Client: The target is nitrogen fixation nifHD region GlnB-like protein 2 from Methanobacterium ivanovii.

Target sequence: MKEIIAIIRPNKINRTKEVLDALGFSSMTANAVFGRGRQKAIVGEVTFAIQNKDLREEEGSMRYIPKRMISLVVPDEDASLVVESIMKVNKTGQIGDGKIFVCPIEDAVRVRTKESGEDAIL

Starting nanobody: EVQLVESGGGLVQPGRSLTLSCAASGFTISDYVLGWYRQAPGKQRELVAAITGQVIIYADSVKGRFTISRDNAKNSIYLQMNSLRPEDTALYYCAAMNRRNPDQHYWGQGTQVTVSS

Consultant: All structures and binding changes here are computed predictions, not laboratory measurements.

Client: Numbering sequentially along each chain, describe the change in predicted affinity from the nanobody replacements V33F, I56W and A59R.

Consultant: Predicted affinity falls sharply. Originally, binder Val33 rests on target Leu23, Ala59 rests on target Glu84, and Ile56 makes a backbone hydrogen bond to target Lys88. The mutant cannot be placed reliably. All the new side chains are larger, so crowding is plausible, but none can be singled out. The starting design remains the baseline.

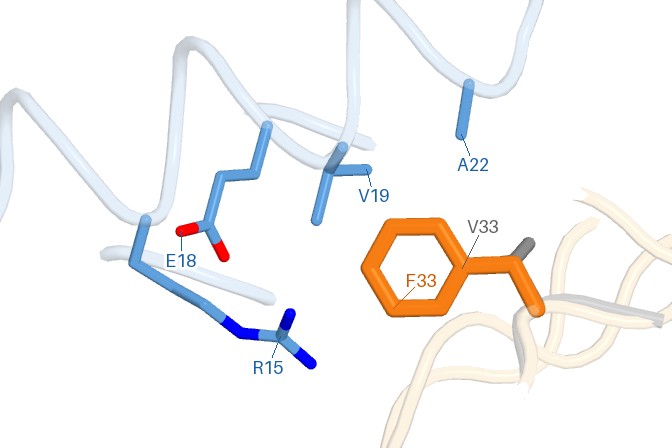
V33F, with the old binder overlaid on the new pose, showing the old side chain in gray, the new in orange, and target Arg15, Glu18, Val19 and Ala22 in blue. Only one of the repeated predictions is pictured each time, with dashes for its possible hydrogen bonds; the text goes by what most predictions agree on, which may be fewer bonds.

Client: What do A50I, M97Q and H105Y do to binding?

Consultant: They greatly weaken predicted binding and are dropped. In the baseline, binder His105 hydrogen-bonds to target Asp78, Ala50 grazes target Leu81, and Met97 lightly brushes target Leu23, Phe25, Asp78 and Leu81. The mutant's position is too uncertain to reveal the cause.

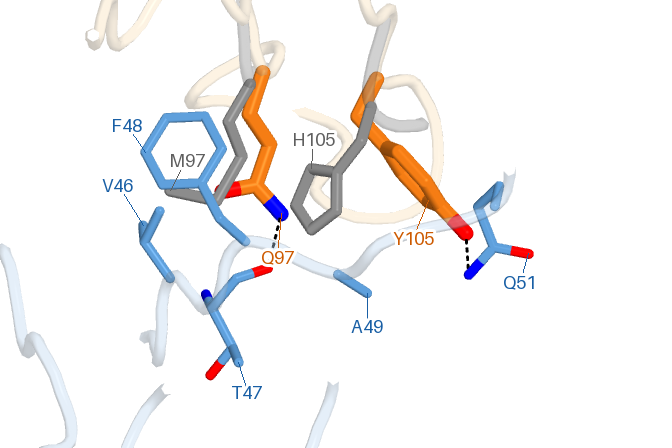
M97Q and H105Y, with the old binder overlaid on the new pose, beside target Val46, Thr47, Phe48, Ala49 and Gln51.

Client: True or false: with G53D, P102I and H105R, the nanobody binds less well than the baseline.

Consultant: False; it is predicted to bind slightly better, and becomes the baseline. Binder Arg105 trades histidine's hydrogen bond for salt bridges with target Glu77 and Asp78, an acidic patch that should suit a long, positive side chain. Binder Ile102 leans on target Leu122, whereas proline only skimmed target Gly24. Position 53 has no persistent contact before or after. The individual contributions cannot be separated.

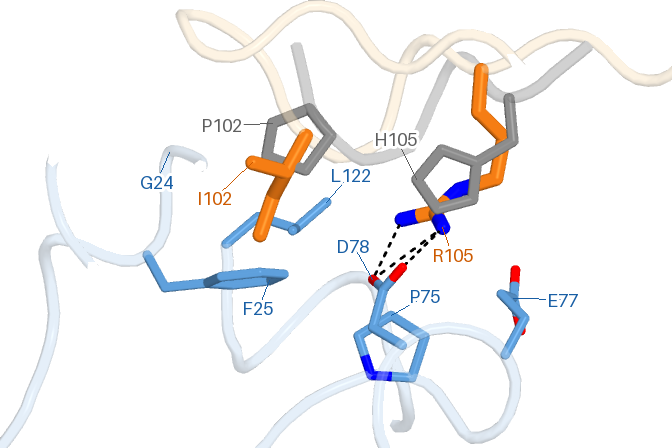
H105R and P102I with target Gly24, Phe25, Pro75, Glu77, Asp78 and Leu122.

Client: How does predicted affinity change with I57H and M97Y?

Consultant: It drops steeply, so the baseline stays. Binder Ile57 lies along target helix residues Leu81, Glu84, Ser85 and Lys88, and Met97 meets target Phe25. The mutant has no dependable pose. Polar histidine may suit that helix poorly, or tyrosine's rigid ring may not fit where flexible methionine does.

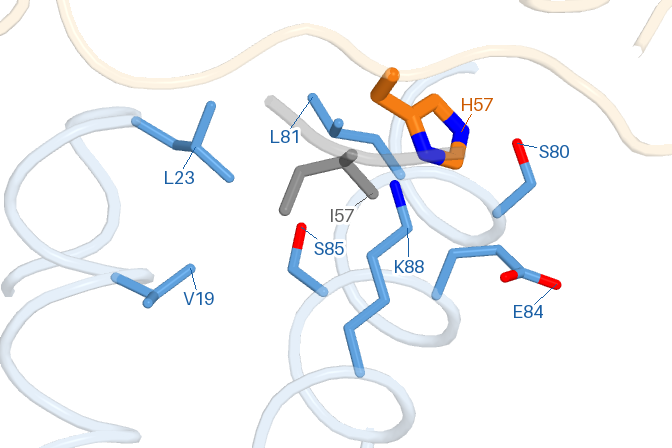
I57H with target residues including Leu23, Leu81, Glu84, Ser85 and Lys88.

Client: What happens to binding with R99L, I102Y and R105N?

Consultant: Modelled binding becomes far weaker, and none is kept. Binder Arg99 only skirts target Ala22 to Gly24 in the baseline, while Ile102 touches target Leu122 and Arg105 pairs with the acidic patch. Neutral asparagine cannot form those salt bridges, which may contribute, though there is no trustworthy pose to check against.

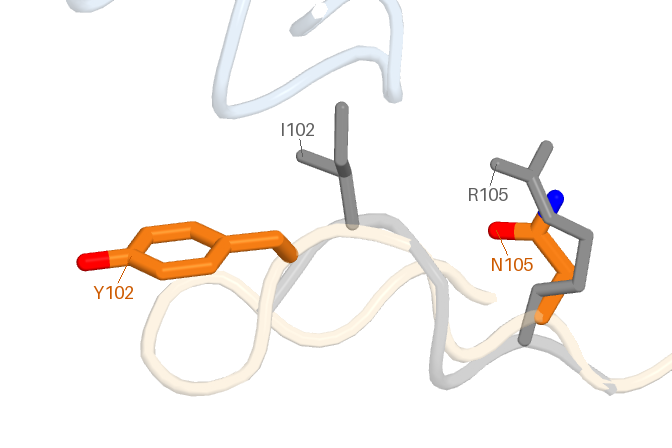
R105N and I102Y, with the old binder overlaid on the new pose and no target residue near enough to draw.

Client: True or false: I56V with A59H weakens binding.

Consultant: False; predicted binding is about the same, and the baseline stands. Binder Val56 keeps the backbone hydrogen bond to target Lys88, and His59 sits against target Glu84 as alanine did. A backbone bond needs no particular side chain, which may explain the tolerance at 56.

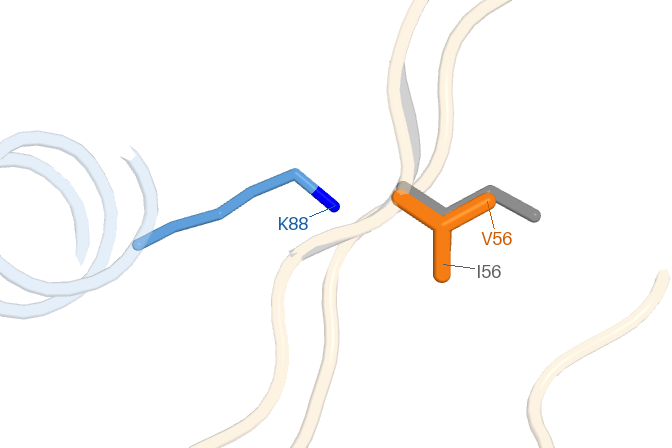
I56V with target Lys88.

Client: Describe the effect of Q54K on predicted affinity.

Consultant: It holds steady. Glutamine and lysine both rest against target Ala22, and the added charge finds no salt-bridge partner. The baseline keeps Gln54.

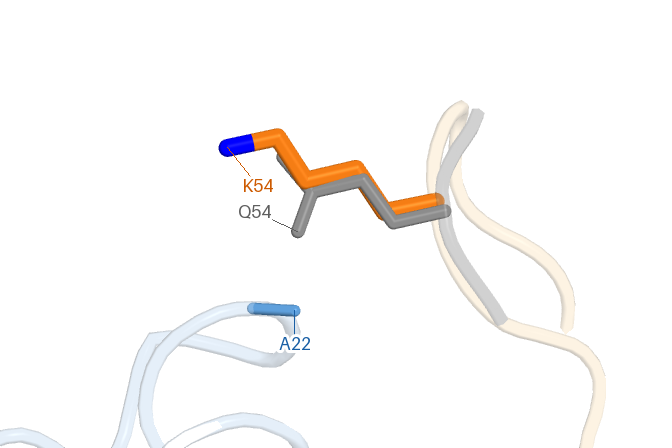
Q54K with target Ala22.

Client: What do M97R and R99W do to binding?

Consultant: They strengthen predicted binding, and both join the baseline. Binder Arg97 retains methionine's contact with target Phe25, adding a hydrogen bond to the target's Leu23 backbone and a salt bridge with its Asp78. Arginine's hydrocarbon stem and charged tip seem well matched to this partly greasy, partly acidic spot. Binder Trp99 settles onto target Gly24, which the old arginine only brushed, while Arg105 loses its bridge to target Glu77. This mutant alone cannot apportion the gain.

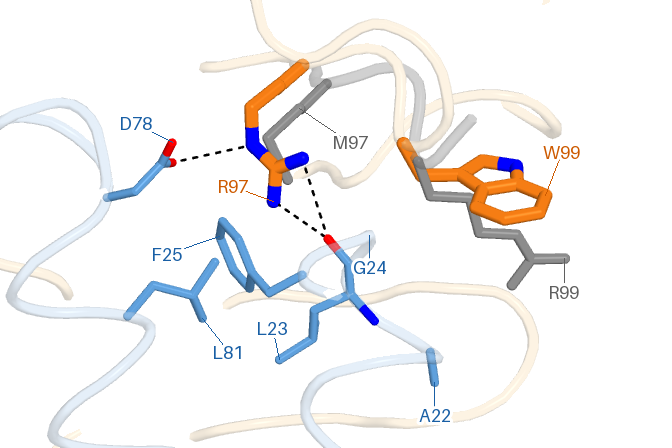
M97R and R99W with target Ala22, Leu23, Gly24, Phe25, Asp78 and Leu81.

Client: True or false: with D103F, the nanobody no longer binds as well as the baseline.

Consultant: False; it is expected to bind better, and Phe103 is carried forward. Binder Asp103 hardly reached target Leu122, but phenylalanine nestles against target Met1, Pro75, Glu118, Ile121 and Leu122. Covering this largely hydrophobic patch may help. So may removing a negative charge, since Asp103 lies near target Asp119 in some earlier mutants.

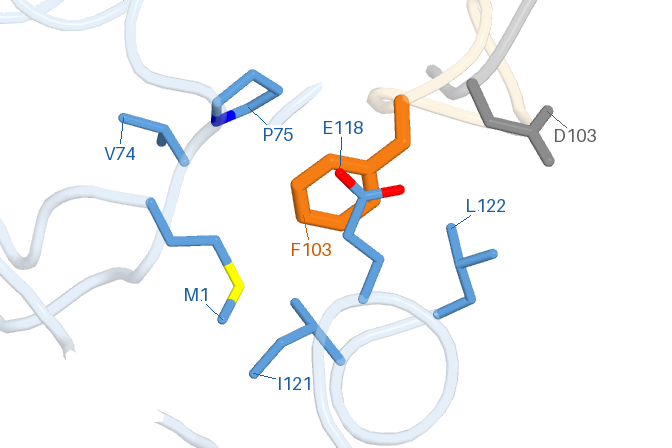
D103F with target Met1, Val74, Pro75, Glu118, Ile121 and Leu122.

Client: How does predicted affinity respond to I56Y and R105N?

Consultant: It falls, and the baseline is retained. Binder Tyr56 preserves the backbone bond to target Lys88. Asn105, however, gives up arginine's salt bridge with target Asp78 and its close contact with Glu77, leaving only glancing touches. That makes R105N the likelier cause, although it is not isolated.

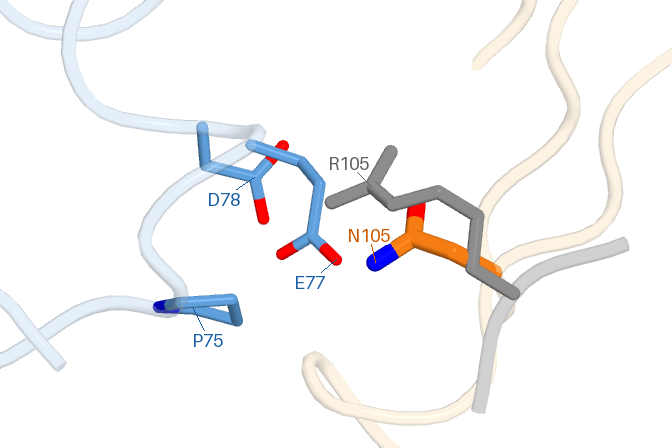
R105N with target Pro75, Glu77 and Asp78.

Client: What does I56Q do to binding?

Consultant: Nothing notable; predicted binding holds steady, and Ile56 stays. Glutamine makes the same backbone bond to target Lys88, again suggesting that the main chain does the work here.

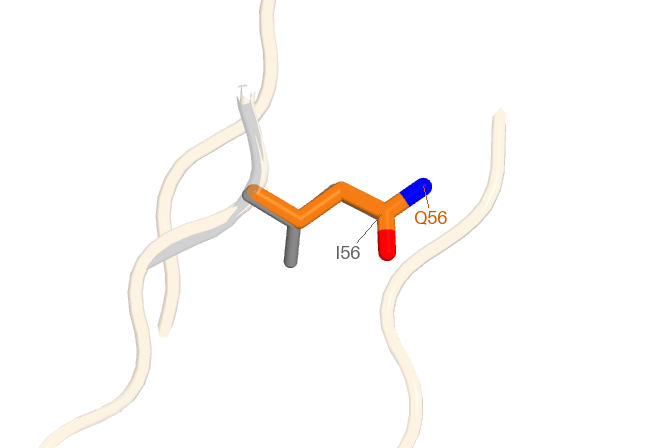
I56Q, with no target residue near enough to draw.

Client: True or false: R97K with N101Y binds less well than the baseline.

Consultant: True, computed binding is much weaker, and neither is adopted. Binder Lys97 still hydrogen-bonds to the target's Leu23 backbone and touches its Phe25 and Asp78, but the salt bridge disappears. Tyr101 loses asparagine's contact with target Leu122. Lysine's smaller tip may be unable to serve both polar partners at once, though either replacement could be responsible.

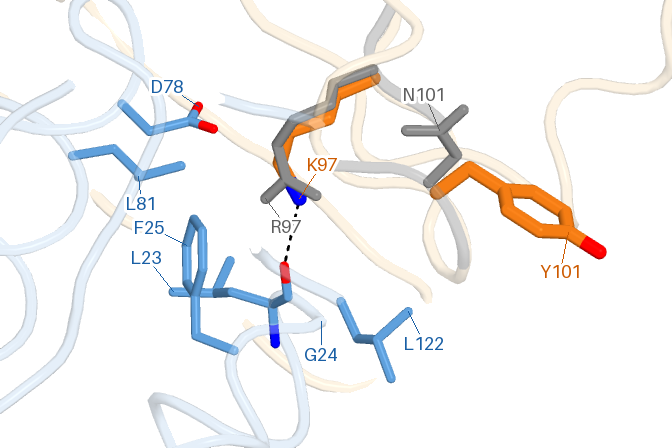
R97K and N101Y with target Leu23, Gly24, Phe25, Asp78, Leu81 and Leu122.

Client: Describe the change in predicted affinity from T52I, W99H and F103W.

Consultant: It declines, so the baseline is unchanged. Binder Ile52 touches target Leu23 as threonine did. His99 stays on target Gly24 and exchanges tryptophan's packing against target Asp21 and Ala22 for hydrogen bonds to their backbone. Trp103 keeps phenylalanine's partners and adds target Val73 and Val74. These contacts do not explain the decline, though others are lost elsewhere, including binder Ile57 against target Leu23.

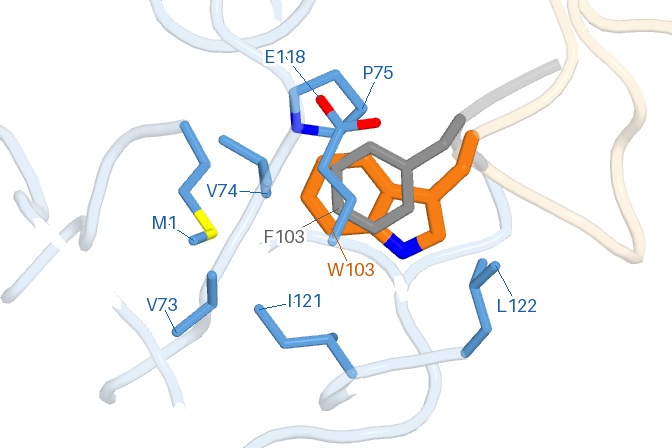
F103W with target Met1, Val73, Val74, Pro75, Glu118, Ile121 and Leu122.

Client: What does R97V do to binding?

Consultant: It severely weakens predicted binding, so Arg97 stays. Valine makes no lasting target contact, forfeiting the Leu23 hydrogen bond, the Phe25 packing and the Asp78 salt bridge. It is uncharged and probably too short to reach. As a lone replacement, it ties the loss directly to binder position 97.

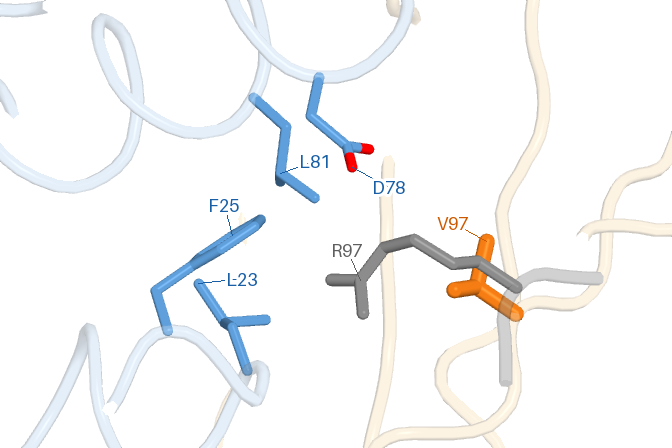
R97V with target Leu23, Phe25, Asp78 and Leu81.

Client: True or false: W99R, I102P and F103G together weaken binding.

Consultant: False; the mutant is predicted to bind about as well, and the baseline remains. Binder Arg99 hydrogen-bonds to the target's Ala22 backbone and lies against its Leu23 and Gly24. Pro102 meets target Leu122, whereas isoleucine covered target Phe25 and Pro75. Gly103 loses nearly all of phenylalanine's contacts. The new contacts may compensate, or much of the D103F gain may come from removing aspartate.

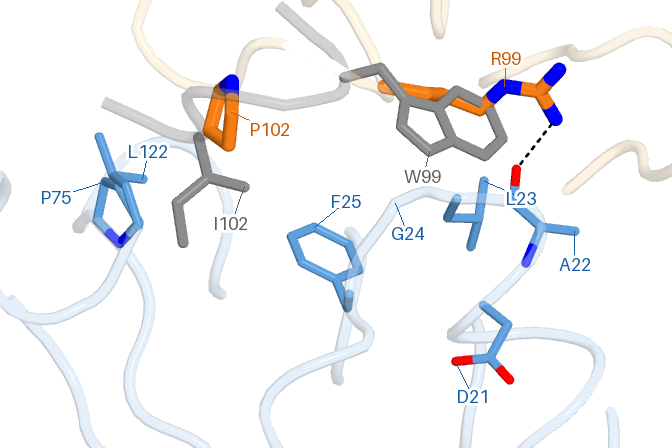
W99R and I102P with target Asp21, Ala22, Leu23, Gly24, Phe25, Pro75 and Leu122.

Client: Which design is best overall?

Consultant: The one carrying G53D, M97R, R99W, P102I, D103F and H105R. It is predicted to bind far better than the start, with moderate confidence in the modelled interface.

Its sequence is: EVQLVESGGGLVQPGRSLTLSCAASGFTISDYVLGWYRQAPGKQRELVAAITDQVIIYADSVKGRFTISRDNAKNSIYLQMNSLRPEDTALYYCAARNWRNIFQRYWGQGTQVTVSS

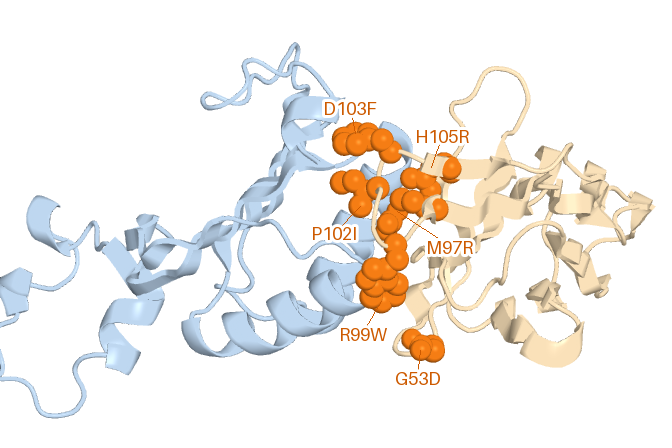
The whole final complex, with the target pale blue, the binder pale orange and side chains that differ from the start as orange spheres.

Client: What does this target want from a binder?

Consultant: The predictions most clearly favor arginine at binder position 97, where it engages target Leu23, Phe25 and Asp78 together. They also favor arginine at 105, beside target Glu77 and Asp78, although that evidence comes from combined replacements. At 103, phenylalanine is preferred to aspartate against the patch around target Pro75 and Leu122. That loop allows alternatives, since Arg99, Pro102 and Gly103 together do about as well as Trp99, Ile102 and Phe103.

Binder Val33 and Ile57 supply hydrophobic contact around target Leu23 and Leu81, while 54 accepts lysine and 56 accepts valine or glutamine. The predictions argue against a short, neutral residue at 97 and, more tentatively, against lysine there, asparagine at 105, histidine at 57, or enlarging 33, 56 and 59 together.